The site addressed here on transcription elongation factor GreA from Clostridiaceae mixes aromatic and aliphatic side chains with several carboxylates and exposed lysine. A binder has to cover the nonpolar surface while leaving the neighbouring charges either paired or in water. All structures and outcomes below are computed, so they describe the predicted quality of an interface and rest on no experiment.

Target sequence: MKKVMLTEAGKKKLEGELDYLKTVKRAEIKEALKHARSQGDLSENADYDAAKDDQSINETRIMEIEEQLKNAVLIEDSDEADVFGINKTALVKFYDFDETEEVTLVSSVEADAKNMKISIESPLGEVLYKSKIGEKKTVSSPDGDYEVEIIKLLD

Starting binder sequence: GPSLLALIFRLVRRMREEDVDPEEIPPAARRLMEEYGLEDYTVVEVVKIIYSIFFPPGTLPKDLR

Computed backbone of the complex, before any changes:
Amino acid sequence: MKKVMLTEAGKKKLEGELDYLKTVKRAEIKEALKHARSQGDLSENADYDAAKDDQSINETRIMEIEEQLKNAVLIEDSDEADVFGINKTALVKFYDFDETEEVTLVSSVEADAKNMKISIESPLGEVLYKSKIGEKKTVSSPDGDYEVEIIKLLD
Amino acid sequence: GPSLLALIFRLVRRMREEDVDPEEIPPAARRLMEEYGLEDYTVVEVVKIIYSIFFPPGTLPKDLR
């Protein structure tokens, strides 16, 4: 599994979800299975089948989060000169509309589309992370590809 | 015409320039979507597209319906 970049806040968010799934959600599914069994013949029991599906989904998500946390690499504010990094702001050219925007790279928890605070784990953020001025890059997103370039590092 | 992505980024820039408060985002987005020819989309759909660009894959706002 490839490493997963997390800030401390992002890691805490995943740990919270994991705890919820392993405690609250498992208990809810256990009660749903118990209730469905009390309804008689399990071979034709839609409530039992639905609860088993929920269990499978829940356990799969648990395994996914555990793998992400196992492979997590904590990142902090970058002290590297001349490269774009977390908690830094850059002037970025968007070739699709030939204009520039100020973009701040942040952890996923701090992301804010209105204020152009871009998660390092987003398609745009992954491309911009550790980019230098003049590097033209392609961002691949579900709604299409677009090209960007850092024009100026603002801090 | 301009790509959907270009229109989305213009909408986000306008909301920032207008200093739109969180509770005013839906009516501001609807107005701006009409201005940019996005009236065939809902505010919810546009917000989901914005999230697909700025946030980790699969992220959606918790209060979106």
């Amino acid at each position: 599994m490839k490493k997963v970049m997390l800030t401390e806040a992002g890691k805490k968010k995943l740990e919270g979800e994991l705890d919820y799934l392993k405690t609250v959600k498992r208990a809810e599914i256990k009660e749903a299975l118990k209730h469905a069994r009390s309804q008689g013949d399990l071979s034709e029991n839609a409530d039992y089948d639905a609860a088993k599906d929920d269990q499978s989904i829940n356990e799969t998500r648990i395994m996914e989060i555990e793998e992400q946390l196992k492979n997590a690499v904590l990142i902090e504010d970058s002290d590297e000169a001349d490269v774009f990094g977390i908690n830094k702001t850059a002037l970025v050219k968007f070739y699709d509309f030939d204009e520039t925007e100020e973009v701040t790279l942040v952890s996923s928890v701090e992301a804010d589309a209105k204020n152009m605070k871009i998660s390092i784990e987003s398609p745009l953020g992954e491309v911009l992370y550790k980019s230098k001025i003049g590097e033209k890059k392609t961002v691949s997103s579900p709604d299409g590809d677009y090209e960007v370039e850092i024009i100026k590092l603002l801090d | 015409g301009p790509s959907l992505l270009a229109l989305i980024f213009r909408l986000v820039r306008r909301m920032r320039e207008e200093d739109v408060d969180p509770e005013e985002i839906p009516p501001a987005a609807r107005r701006l979507m009409e201005e940019y020819g996005l009236e065939d989309y809902t505010v919810v759909e546009v917000v989901k597209i914005i999230y697909s660009i700025f946030f980790p894959p699969g992220t959606l706002p918790k209060d979106l319906r």

The 65-residue minibinder meets GreA through helix 1, helix 3 and the loops that follow them. All replacements are in the binder, and residue numbers above 65 always belong to the target. Each trial modifies the incumbent, the best design so far, and is compared with it. Replacements carry forward only where stated.

## Trial 1

The replacements are F to V at position 54 and P to Y at position 56. F54, in helix 3, rests against target A113, M116 and I118 and shares a backbone hydrogen bond with S119; loop residue P56 meets S108 and E121. The predicted loss is large, and no reliable pose emerges. Valine may underfill the nonpolar patch, or tyrosine may disturb the loop.

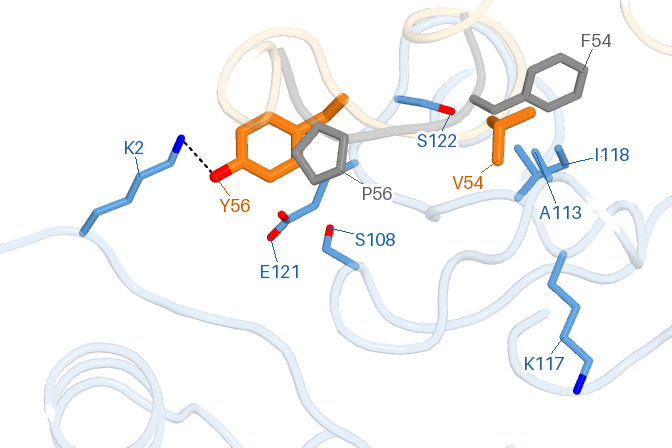
Replacements at positions 54 and 56, with old side chains gray, new ones orange, and target residues including S108, A113, I118 and E121 blue. Throughout, dashed lines are the polar contacts of just the one model drawn; a bond that most other predictions lack is treated as absent in the text.

## Trial 2

V to E at position 12 accompanies I to L at position 53. V12, in helix 1, touches target K114, while I53, in helix 3, grazes S122, L124 and Y146. A large predicted loss follows. The binder cannot be placed with confidence, so contacts do not reveal which replacement is responsible.

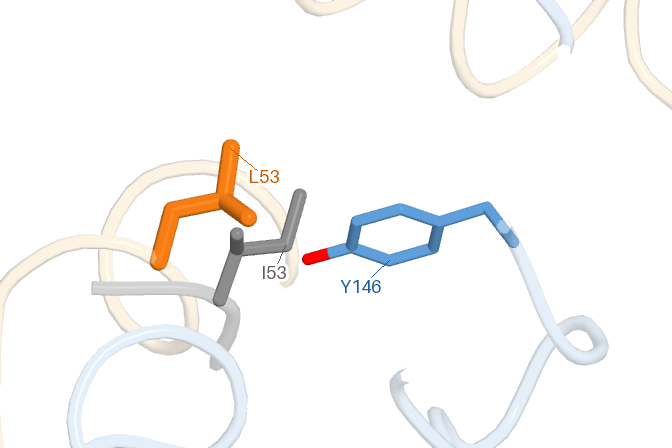
I to L at position 53, beside target Y146.

## Trial 3

This trial combines V to Q at position 20, F to M at position 54 and F to E at position 55. The V20 backbone hydrogen-bonds to target K114, F54 covers its nonpolar patch, and F55 lies on A111. The result is a large predicted loss, with no dependable pose. Removing two adjacent rings plausibly sacrifices much of the buried surface.

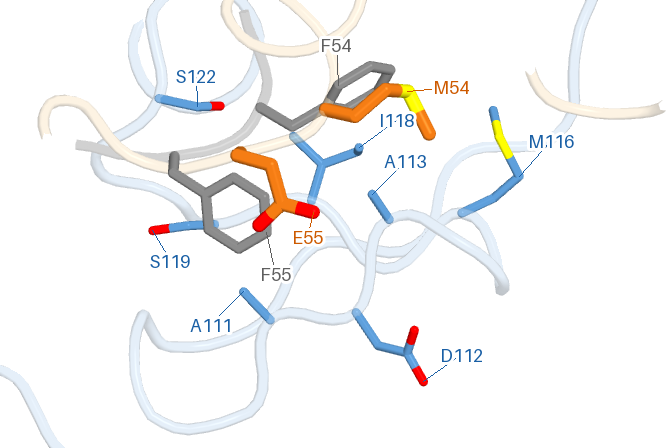
F to M at position 54 and F to E at position 55, near target A111, A113, M116 and I118.

## Trial 4

R to A at position 13 is paired with S to D at position 52. R13 forms salt bridges with target E99 and E101; S52 touches P142 and hydrogen-bonds to D143. The prediction is essentially unchanged, and the incumbent stays. A13 scarcely reaches E101, and D52 sits against the like-charged D143. New contacts from binder R16 to M116 and binder P57 to P123 may compensate.

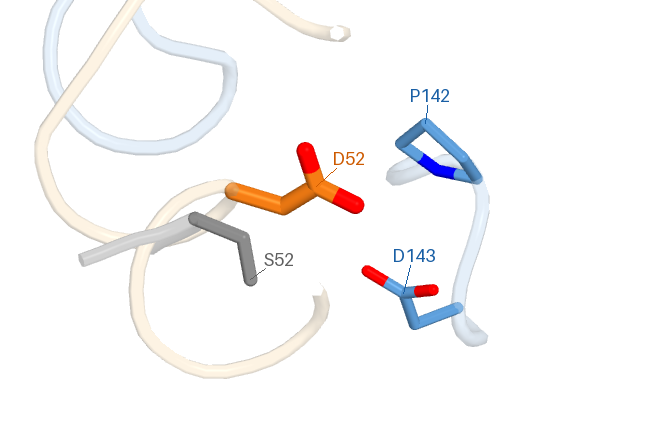
S to D at position 52, with target P142 and D143.

## Trial 5

The replacements are V to I at position 12 and D to Y at position 21. V12 lies against target K114, which loop residue D21 only brushes. The pair yields a predicted gain and is carried forward. Y21 now rests on K114, I12 lightly touches A113, K114 and M116, and binder R13 adds a hydrogen bond to the T100 backbone. A ring can cover lysine's methylene chain, but neither replacement is isolated.

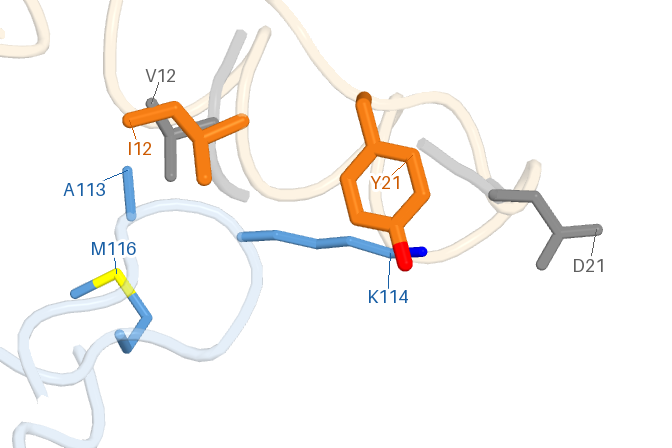
V to I at position 12 and D to Y at position 21, with target A113, K114 and M116.

## Trial 6

F to H at position 9 comes with I to E at position 53. F9, in helix 1, nestles among target F94, F97, E101 and M116, and the I53 backbone hydrogen-bonds to S122. The design suffers a large predicted loss and has no trustworthy pose. Histidine may be too polar for this mostly hydrophobic cluster, although the glutamate could contribute.

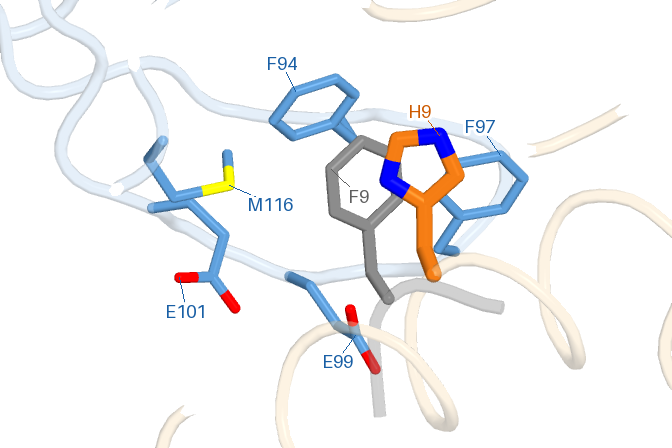
F to H at position 9, among target F94, F97, E99, E101 and M116.

## Trial 7

F to V at position 9 and F to E at position 54 alter the residues facing target F94 and F97 and target A113 and I118, respectively. Both also touch M116. The predicted loss is large, leaving the binding geometry unresolved. Probably valine lacks the ring's reach, and glutamate is costly to bury.

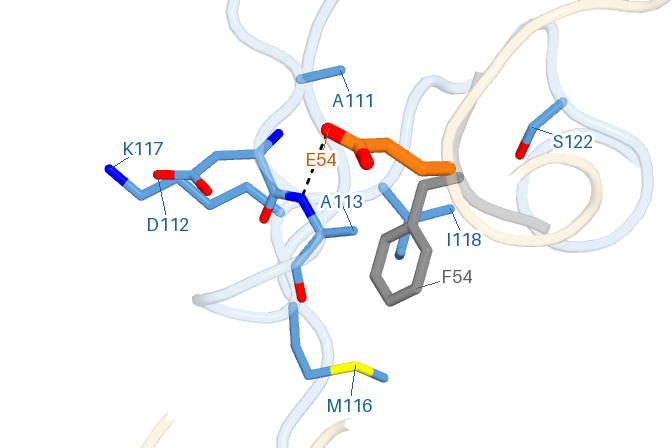
F to E at position 54, near target D112, A113, M116 and I118.

## Trial 8

The replacements are L to M at position 5, P to M at position 22 and F to Y at position 55. L5 contacts target F97 and Y146, P22 has no persistent partner, and F55 covers A111. Neither gain nor loss is predicted, so none is kept. M5 retains only Y146, and M22 stays free. Y55 keeps A111 and adds packing and a hydrogen bond to the backbone at A113, while binder R16 reaches M116. These small changes may cancel.

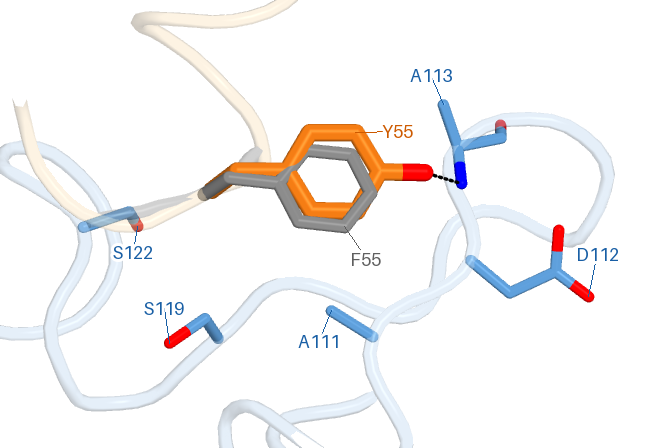
F to Y at position 55, beside target A111, D112 and A113.

## Trial 9

F to V at position 9, Y to F at position 21 and F to Q at position 54 are made together. F9 and F54 flank target M116, and Y21 leans on K114. A large predicted loss results, without a credible pose. Losing the two phenylalanine rings seems a likelier cause than losing the tyrosine hydroxyl.

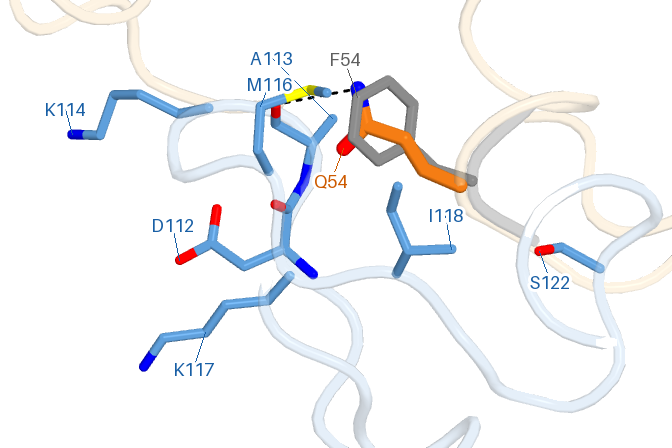
F to Q at position 54, near target A113, M116 and I118.

## Trial 10

Y to D at position 21 accompanies D to M at position 63. Y21 rests on target K114, whereas D63, near the binder's C terminus, makes no lasting contact. The outcome is a predicted gain, and both enter the incumbent. Neither new residue steadily touches GreA, but binder P22 now meets A113 and K114, and binder E23 approaches the like-charged D112. The loop may settle more favourably, though contacts give no clear explanation. The tyrosine appears dispensable.

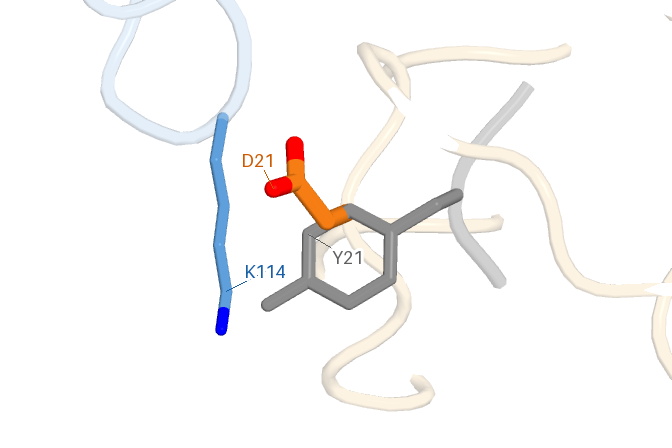
Y to D at position 21, with target K114.

## Trial 11

The replacements are L to I at position 5 and F to L at position 55. L5 touches target F94, F97 and Y146, and F55 touches A111. This brings a predicted loss. I5 contacts D143 and Y146, and L55 contacts S108 and A111. Binder F9 loses E101 and M116, which binder R16 picks up. The β-branched isoleucine may shift helix 1 on the aromatic cluster, but its effect is not separable from that of L55.

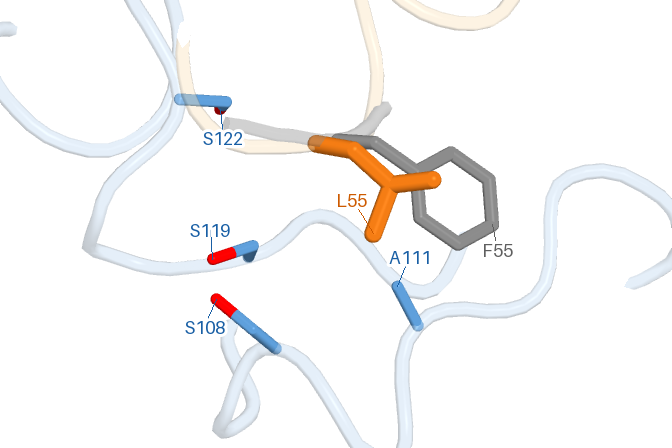
F to L at position 55, with target S108, A111, S119 and S122.

## Trial 12

R to G at position 13 is combined with F to Y at position 54. R13 pairs with target E99 and E101; F54 covers A113, M116 and I118. The predicted loss is large, and placement of the binder becomes uncertain. Because trial 4 tolerates removal of those salt bridges, likelier causes are glycine destabilising helix 1 or the tyrosine hydroxyl fitting poorly.

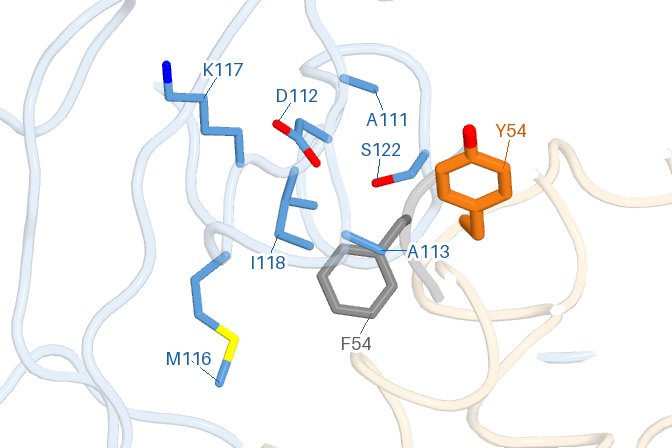
F to Y at position 54, near target A113, M116 and I118.

## Trial 13

The replacements are P to M at position 22, A to L at position 29 and Y to E at position 36. P22 lies against target A113 and K114; the other two, in helix 2, have no stable target contact. A predicted gain carries all three forward.

M22 only skims A113, and L29 and E36 remain off the interface. Binder I12 and M15 now press against K114, and D21 forms a salt bridge with it. Binder E23 leaves the like-charged D112 but gives up a hydrogen bond to the A113 backbone, and binder R10 loses its salt bridge with E99. The benefit is probably indirect, through rearrangement around K114.

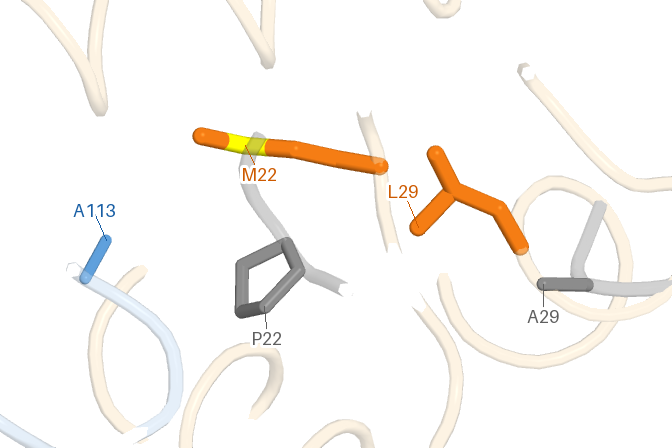
P to M at position 22 and A to L at position 29, with target A113 and the old binder superimposed on the new pose.

## Trial 14

M to L at position 15 is paired with P to D at position 27. M15 contacts target K114, while P27, in helix 2, has no regular partner on GreA. A large loss is predicted. L15 hardly reaches K114, the salt bridge from binder D21 disappears, and D27 stays off the interface. Either looser enclosure of the lysine or a disturbed helix 2 could be responsible.

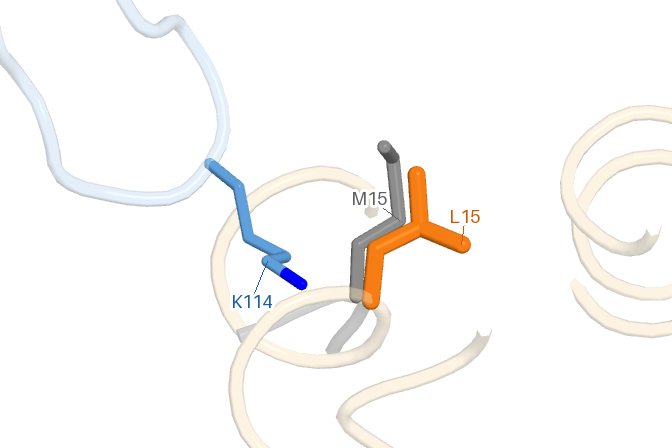
M to L at position 15, with target K114.

## Trial 15

This trial makes A to N at position 6, R to E at position 16 and P to H at position 56. A6 touches target F97, R16 lies along K114 and hydrogen-bonds to its backbone, and P56 meets S108, S119 and E121. The combination gives a predicted loss. N6 keeps F97, E16 touches K114 without the hydrogen bond, and H56 retains only E121. Losing arginine's donor groups and proline's compact fit may both matter.

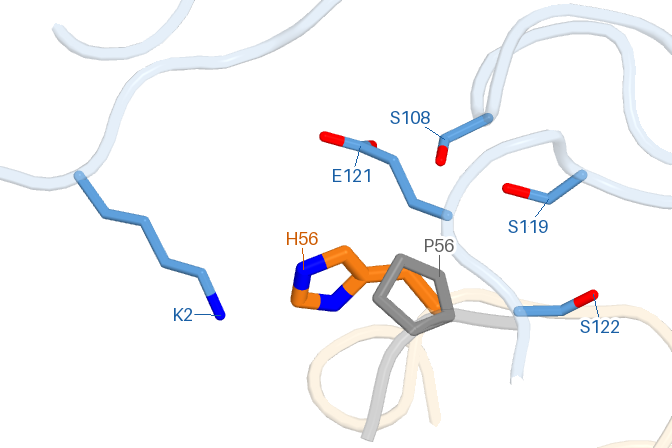
P to H at position 56, near target S108, S119 and E121.

## Trial 16

M to L at position 15 now accompanies E to V at position 24. M15 rests on target K114, and loop residue E24 has no sustained contact. The prediction holds level, and the incumbent is retained. L15 contacts K114, V24 remains free, and the D21 salt bridge again disappears. Leucine and loss of that bridge thus seem tolerable, pointing to position 27 as the likelier cause in trial 14.

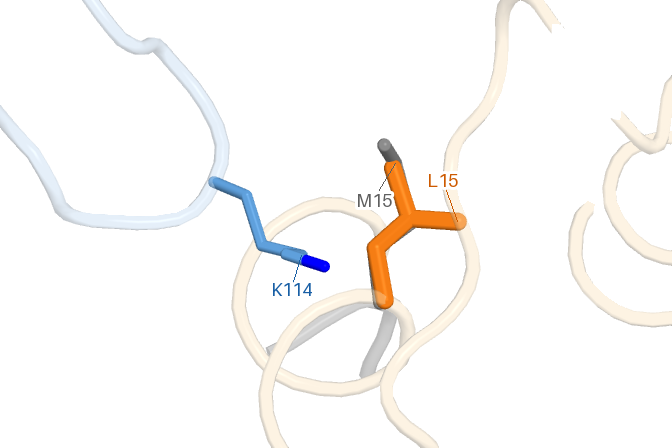
M to L at position 15, beside target K114.

## Trial 17

The replacements are A to E at position 6, D to H at position 19 and I to E at position 53. A6 touches target F97, D19 forms a salt bridge with K114, and the I53 backbone bonds to S122. Little change is predicted, and none is adopted.

E6 still meets F97, while H19 only grazes K114. E53 hydrogen-bonds to S141 and the D143 backbone, at the price of approaching the D143 carboxylate. Binder L5 gains D143 and G144 and binder R16 pairs with E101, but F9 loses E101 and M116. These exchanges apparently balance, and tolerance of E53 here implicates H9 in trial 6.

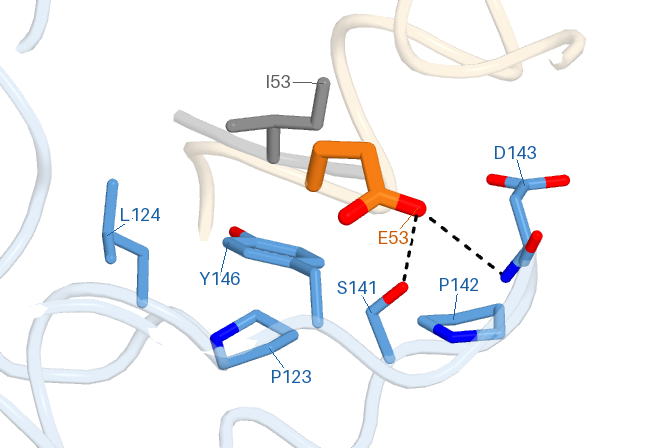
I to E at position 53, near target S141, P142, D143 and Y146.

## Trial 18

R to Y at position 16 comes with F to S at position 54. R16 holds target K114 through packing and a hydrogen bond, and F54 spans A113, M116 and I118. There is a large predicted loss. Y16 moves to N115, while S54 keeps A113 and the backbone bond to S119 but reaches neither M116 nor I118. Binder F9 also loses E101, and P56 loses S119. The backbone bond alone seems insufficient, although Y16 may share responsibility.

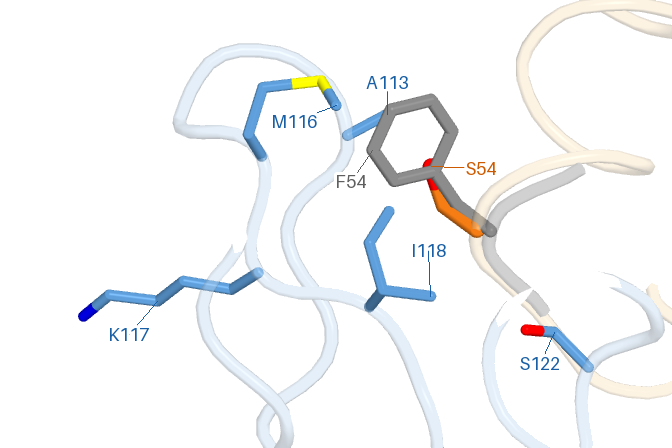
F to S at position 54, near target A113, M116 and I118.

## Trial 19

M to Y at position 15, R to V at position 16 and F to L at position 54 are combined. M15 and R16 both contact target K114, and F54 occupies its nonpolar patch. The predicted loss is large, with no well-defined pose. Leucine may not reproduce the flat ring's fit, but the two replacements beside K114 confound that reading.

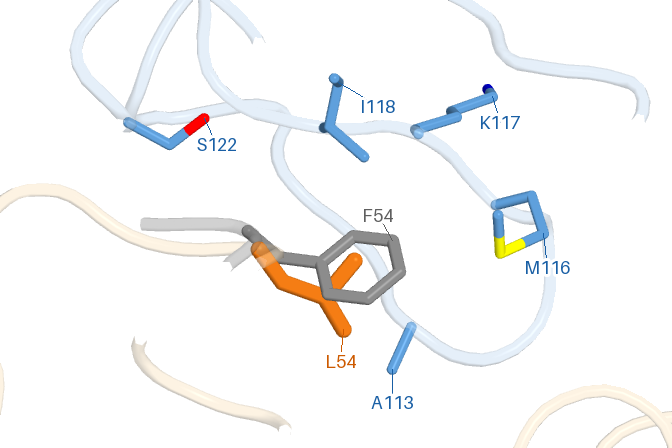
F to L at position 54, near target A113, M116 and I118.

## What the predictions favor

The best design is the incumbent from trial 13, which has a confidently modelled interface and a large predicted gain over the start. It carries I12, M22, L29, E36 and M63. Only I12 steadily touches GreA, suggesting that much of the benefit is indirect.

Final binder sequence: GPSLLALIFRLIRRMREEDVDMEEIPPALRRLMEEEGLEDYTVVEVVKIIYSIFFPPGTLPKMLR

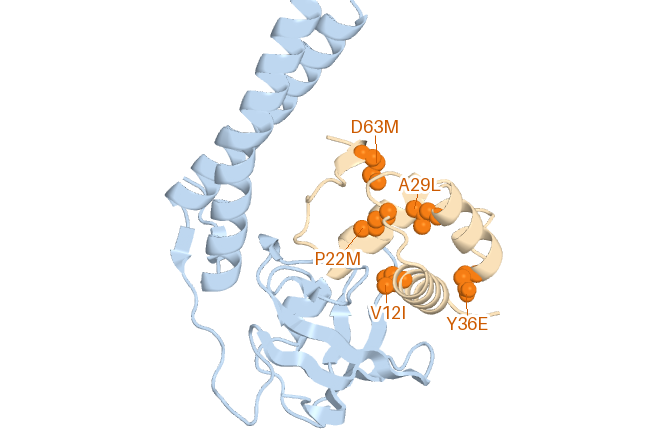
The final complex, with the target pale blue, the binder pale orange, and side chains that differ from the start as orange spheres.

The predictions favor two binder phenylalanines flanking target M116: F9 against F94 and F97, and F54 against A113 and I118 with its backbone bonded to S119. Every design replacing either shows a large predicted loss, although always alongside other replacements. Around them, the favored binder has leucine at position 5 against F97 and Y146, an aromatic ring at position 55 over A111, and proline at position 56 against S108, S119 and E121.

Target K114 is best accommodated by nonpolar side chains at binder positions 12 and 15, an arginine at position 16 that bonds to its backbone, and nearby aspartates at positions 19 and 21. Individual salt bridges, including those from binder R13 to E99 and E101, appear negotiable, and positions 6 and 53 can accept glutamate in at least one combination. The predictions argue against smaller or more polar residues at positions 9 and 54, even tyrosine at the latter, and more tentatively against replacing R16, P27 or P56.